# Mutating a minibinder against an ester cyclase

An arginine stands out on one helix of our target, an ester cyclase from unclassified Acidobacteriota, its positive charge met by glutamates from an 81-residue minibinder. The binder faces this site with helix 2, helix 3 and the loop between them.

Target sequence: MLDSVTRRRRTILMSAENKAIVRRLYGEVWNGRRLEIVNEIISPSHALHDNNTPGSSIGPEHYKRTVTRFLTGFPDLRFSIEDVVAEEEKLAVSWNFSGTHKGKYMGISATNTKVSVDGITIHHIVNGKIMDSYVSWDALGMMQQLGAVPATGKAKDASAP

Starting binder: SLEEYLNEDDENVKKSPLFELIRIHFELEEEGEAEKEQLIFVFESLVETFGKEKFKKALVLASLKFKVDEEFVKKVLKKFD

Predicted complex (target, then binder):
């Protein structure tokens, strides 16, 4: 009985602390351009898994390069946190990314198009550090908005039955 | 002068957010992932976020620490005079 009350209190505190770290990541790093915060909240062994990039990338330096790469393409980028679901050491963040395509990104020269895409990231947080992140985001939707691929509902030439 | 800037604490400057942002942008440009003309839009955003004087200091330091296109750096500095 007493153990279950103590365990519930610890879970609530850990969830609040982990949510605060995630809000710092999106608010201060991505939206605020404060790359020094990456060294504070991203583990040296952090693994970044992105569904649109093969393999994984390790460490705070790579994370800073990822932020910077997006800024090069979308200097006015902003993340909006739409929902956060926490369970123990894991947080799932539902977010929206918006920006104006003002620079080369993923081989596509600037189109001056405003984009808005959704994604979800699962962060694993231990002892106040993000240990890994799994990103799943709508890169196809971005490419469609940029005019690099056909919009949804217009099949490419796989339509010949 | 640019040489006067070399007397700052390099470790603290290397960890500053602006220095790191500018350094990584130049690395991406060298690797072909970014174009010089489009870096100007990013630098405008950094000036809006951090202020012109902090940006210029960080740009000068980064240009001294890395072999960057000096004509481009001069163009950027002139733009934000």

Every structure and outcome here is computed, so treat each as a plausible guess that no experiment has checked. Each design adds one binder mutation to the reference, the best design so far.

## Arg23 to Gln

Arg23, on helix 2, forms a salt bridge with target Glu61. What happens with a neutral glutamine?

Prediction: Binding is essentially unchanged, and the reference stays. Gln23 finds no lasting partner, which suggests this bridge contributes little.

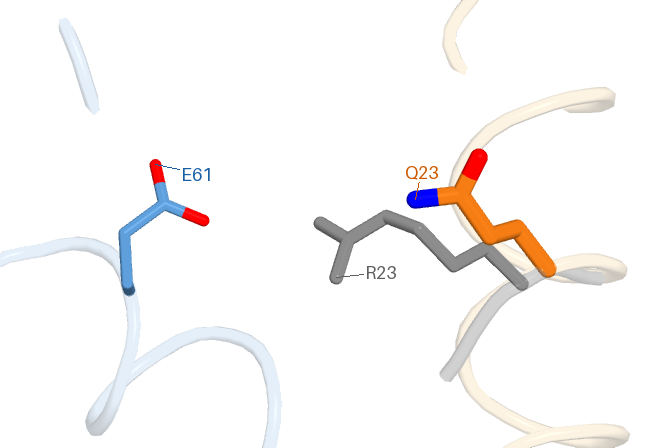
Arg23 to Gln beside target Glu61, with the old side chain gray, the new one orange and target residues blue. Throughout, dashed lines are the polar contacts of just the one model drawn; the text follows the consensus of the predictions, so the two can differ.

## Ile24 to Tyr

Ile24, on helix 2, rests against target Lys64, Arg65 and Thr68. How does a larger, aromatic side chain fare?

Prediction: The design comes out behind. Tyr24 keeps those neighbors, reaches target Leu35 and hydrogen-bonds to Glu61, while binder Ala34 leaves target Thr72. The ring may shift how the binder sits.

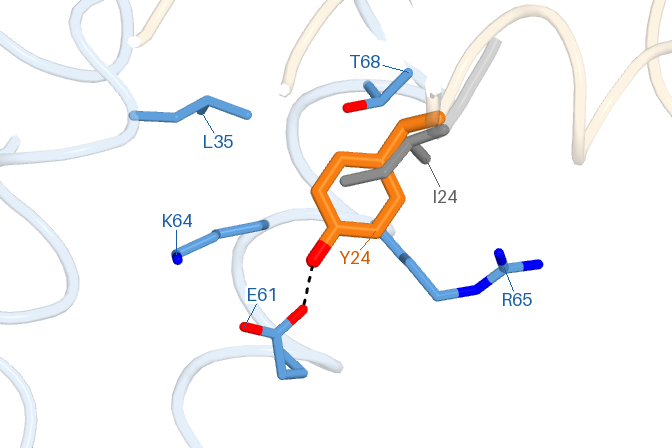
Ile24 to Tyr among target Leu35, Glu61, Lys64, Arg65 and Thr68.

## Phe41 to Tyr

On helix 3, Phe41 lies against target Pro75 and Lys102. What does adding a hydroxyl do?

Prediction: The mutation is harmless but is not kept. Tyr41 holds Lys102 and lets go of Pro75, apparently at little cost.

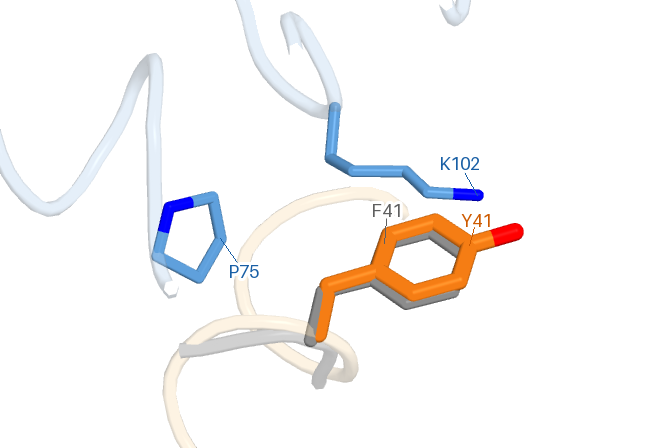
Phe41 to Tyr near target Pro75 and Lys102.

## Gln38 to Asp

Gln38, on helix 3, touches target Gly103 and hydrogen-bonds to the backbone of Lys104. What would you expect from a shorter, acidic residue?

Prediction: This design comes out ahead and becomes the reference. Asp38 makes the same contacts, and binder Glu35 gains a salt bridge with target Lys104. Extra negative charge probably suits this lysine-bearing loop.

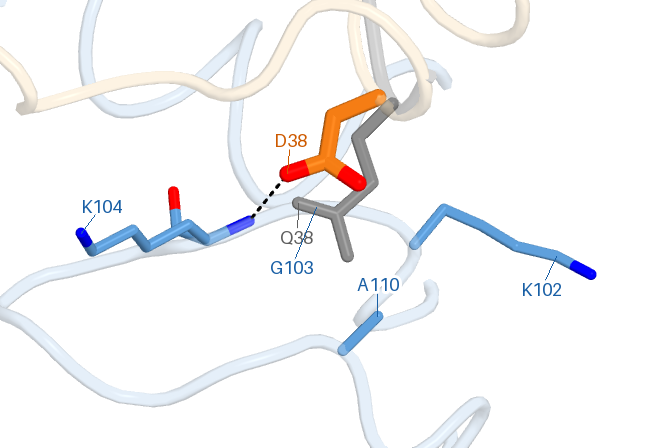
Gln38 to Asp with target Lys102, Gly103, Lys104 and Ala110.

## Glu31 to Tyr

Glu31, at the end of helix 2, forms a salt bridge with target Arg65, our opening arginine. How does tyrosine do here?

Prediction: Binding is reduced, so Glu31 stays. Tyr31 has no stable hold on the target, and binder Arg23 now sits near the like-charged Arg65. The missing bridge is the likely cost.

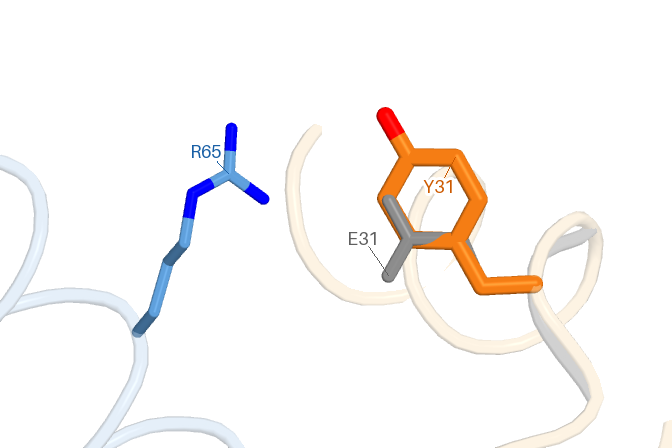
Glu31 to Tyr beside target Arg65.

## Glu31 to Leu

What if the same partner of target Arg65 becomes leucine, a nonpolar residue comfortable in helices?

Prediction: The design falls far behind. It settles into no reliable bound arrangement, so its contacts cannot be read. Both replacements remove the charge, suggesting that it matters here.

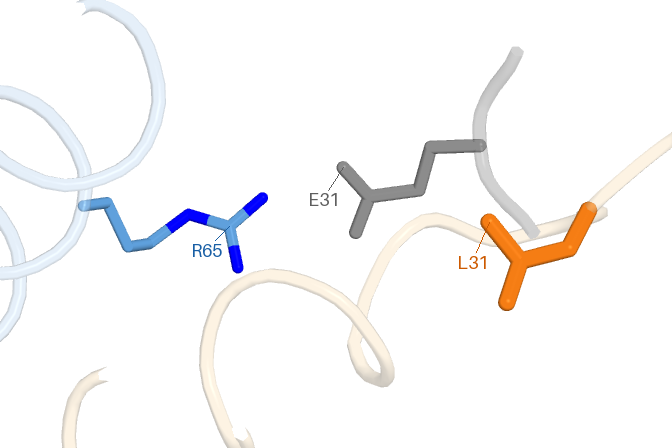
Glu31 to Leu, overlaid on the reference pose, beside target Arg65.

## Glu20 to Asp

Glu20, on helix 2, lies along target Lys64 and pairs with its charge. Does a shorter acid change anything?

Prediction: Binding stays about level, and the reference keeps Glu20. Asp20 loses the packing but retains the salt bridge, which may be enough.

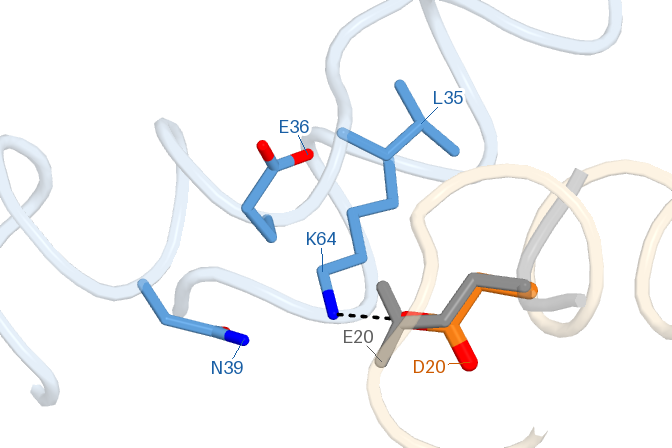
Glu20 to Asp among target Leu35, Glu36, Asn39 and Lys64.

## Leu18 to Ala

Leu18, on helix 2, makes no persistent contact with the target. What comes of trimming it to alanine?

Prediction: Binding is improved, and Ala18 joins Asp38 in the reference. Ala18 also stays off the target. Elsewhere, binder Glu20 meets target Leu35 and nears Glu61, while binder Val42 eases away from target Thr72 and Pro75. These shifts do not readily explain the gain.

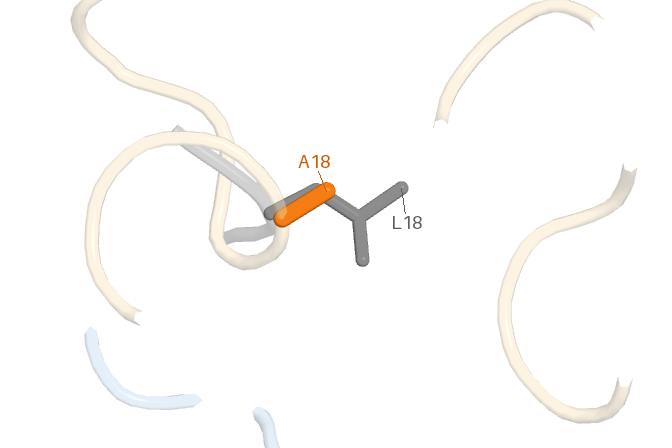
Leu18 to Ala, with no target residue close enough to draw.

## Val42 to Asp

Val42, on helix 3, now only grazes target Leu71, Thr72 and Pro75. How is an acid received there?

Prediction: The mutation is very harmful. Asp42 presses against Leu71 and Pro75, while hydrogen bonds from binder His25 to target Thr72 and binder Ser45 to target Pro75 disappear. A charge probably pays heavily for shedding water beside these nonpolar residues.

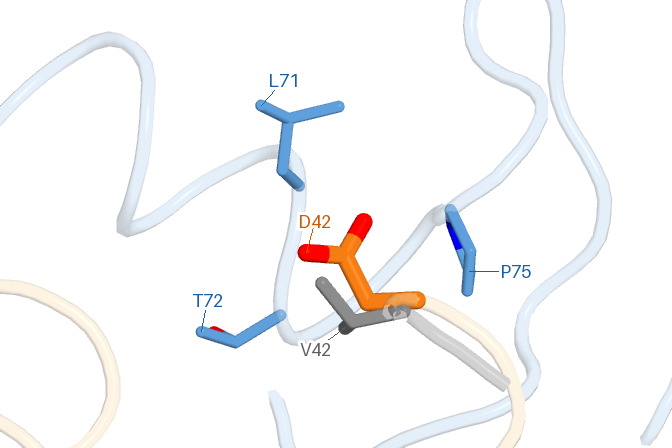
Val42 to Asp with target Leu71, Thr72 and Pro75.

## Pro17 to Arg

Early in helix 2, Pro17 sits against target Arg34 and Glu36. What might a long, positive side chain do?

Prediction: Binding is sharply reduced, and the binder's placement becomes uncertain. Bulk, repulsion from Arg34 or the loss of proline's rigidity could be responsible.

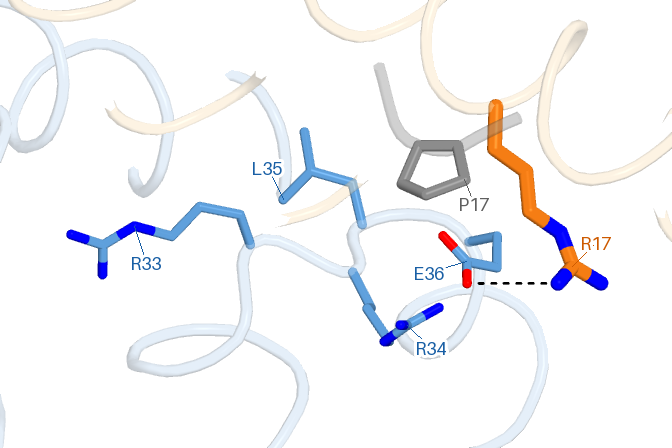
Pro17 to Arg near target Arg33, Arg34, Leu35 and Glu36.

## Pro17 to Asn

And what if a small, polar asparagine takes proline's place against target Arg34 and Glu36?

Prediction: The design comes out behind, so Pro17 remains. Asn17 keeps both neighbors and adds hydrogen bonds to the target backbone at Leu35 and Glu36, while binder Phe41 leaves target Pro75. Proline's fixed shape may be worth more than those bonds.

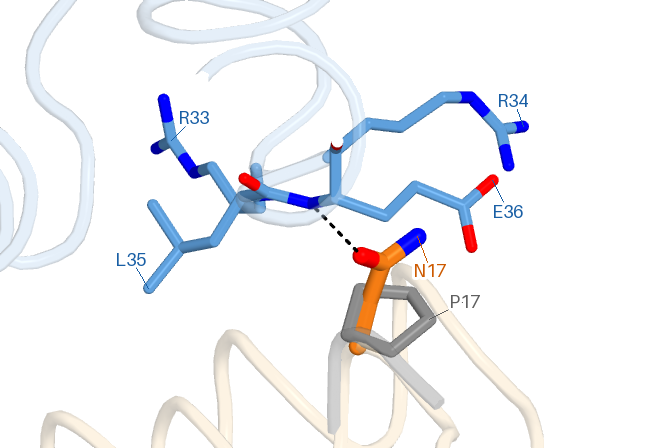
Pro17 to Asn near target Arg33, Arg34, Leu35 and Glu36.

## Glu27 to Trp

Glu27, on helix 2, bridges to target Arg65 but lies near the like-charged Glu61. Which way does tryptophan tip the balance?

Prediction: It is strongly harmful. Trp27 lies across target Glu61, His62 and Arg65, and binder Gly32 loses its backbone hydrogen bond to target Lys104. Lost charge, added bulk or both may be to blame.

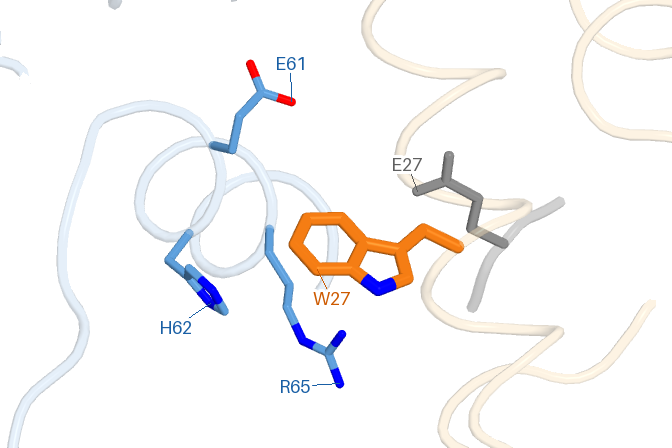
Glu27 to Trp with target Glu61, His62 and Arg65.

## Ile24 to Tyr, with Ala18 and Asp38

Ile24 still touches target Lys64, Arg65 and Thr68. How does tyrosine fare in the current reference?

Prediction: Binding is again reduced, and Ile24 stays. Tyr24 once more adds target Leu35 and a hydrogen bond to Glu61. This time no loss at binder Ala34 accompanies it, so the contacts leave the penalty unexplained.

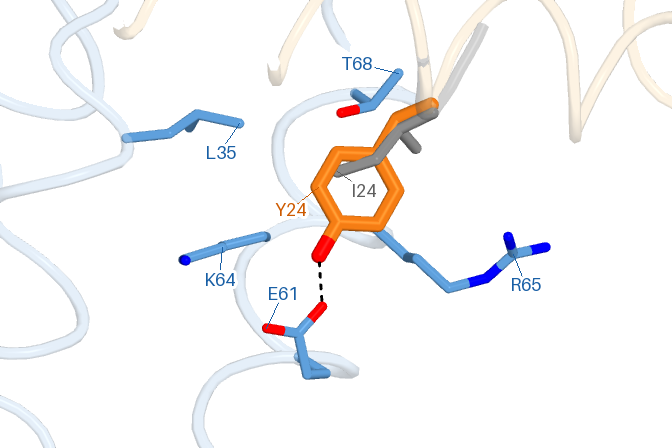
Ile24 to Tyr among target Leu35, Glu61, Lys64, Arg65 and Thr68.

## His25 to Val

His25, on helix 2, contacts target Thr68 and Thr72, hydrogen-bonding to the latter. What follows from a small, nonpolar valine?

Prediction: The mutation is helpful and is carried forward. Val25 only brushes the threonines, but binder Ala34 and Val42 now settle onto Thr72. Removing the ring may let them approach more closely.

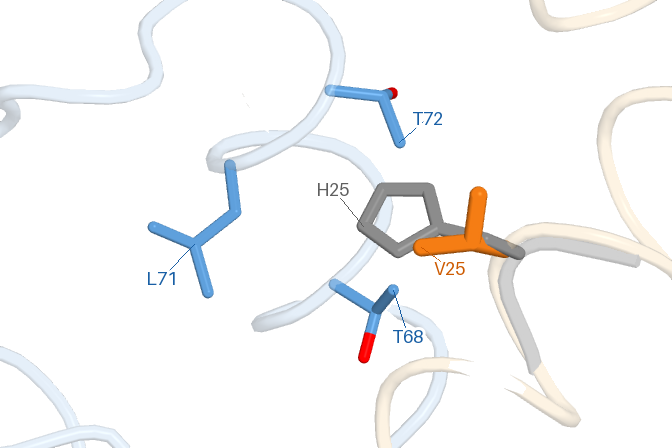
His25 to Val with target Thr68, Leu71 and Thr72.

## Glu35 to Asp

In the binder's loop, Glu35 lies against target Lys104 and forms a salt bridge with it. What does shortening this acid do?

Prediction: The design comes out far behind. Asp35 keeps both interactions, and binder Arg23 moves near the like-charged target Lys64. That hardly accounts for so large a drop.

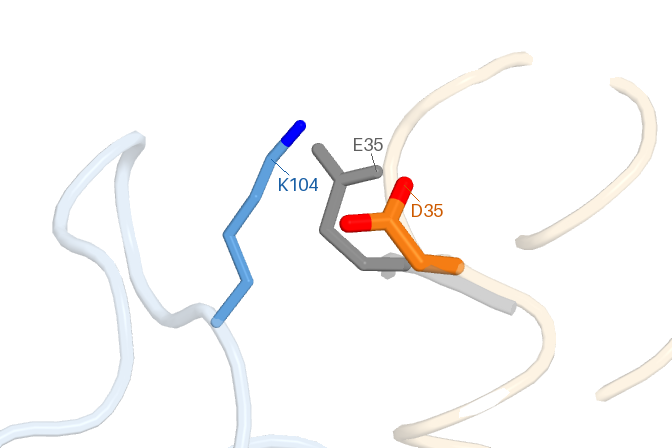
Glu35 to Asp beside target Lys104.

## Phe50 to Tyr

Phe50, on helix 3, leans on target Arg33. Does a hydroxyl make a difference here?

Prediction: Binding is about the same, and Phe50 stays. Tyr50 trades packing for a hydrogen bond to the backbone of Arg33, seemingly an even exchange.

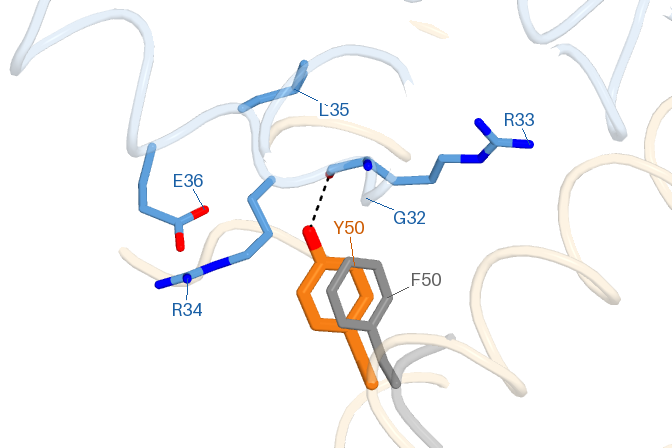
Phe50 to Tyr near target Gly32 through Glu36.

## The resulting binder

The best design combines Leu18 to Ala, His25 to Val and Gln38 to Asp. It comes out far ahead of the start in the prediction, with a confidently modelled interface.

Final binder: SLEEYLNEDDENVKKSPAFELIRIVFELEEEGEAEKEDLIFVFESLVETFGKEKFKKALVLASLKFKVDEEFVKKVLKKFD

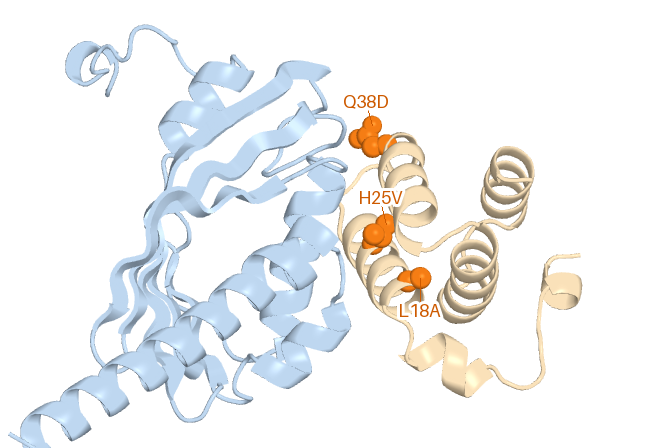
The final complex, with the target pale blue, the binder pale orange and the mutated side chains as orange spheres.

## What does this target want?

The predictions favor acids facing the target's positive charges: binder Glu27 and Glu31 at Arg65, and binder Glu35 and Asp38 at the Lys104 loop. Binder position 35 prefers glutamate, whereas position 20 accepts either acid opposite target Lys64.

Elsewhere they favor compact, nonpolar binder residues: Pro17 by target Glu36, Ile24 against the Arg65 helix, Val25 and Val42 near target Thr72, and Ala18 outside the contact surface. Binder positions 41 and 50 take either phenylalanine or tyrosine.

They argue against removing the acids at 27 and 31, replacing Pro17, or placing tyrosine at 24 or aspartate at 42, even where the new side chain touches more of the target.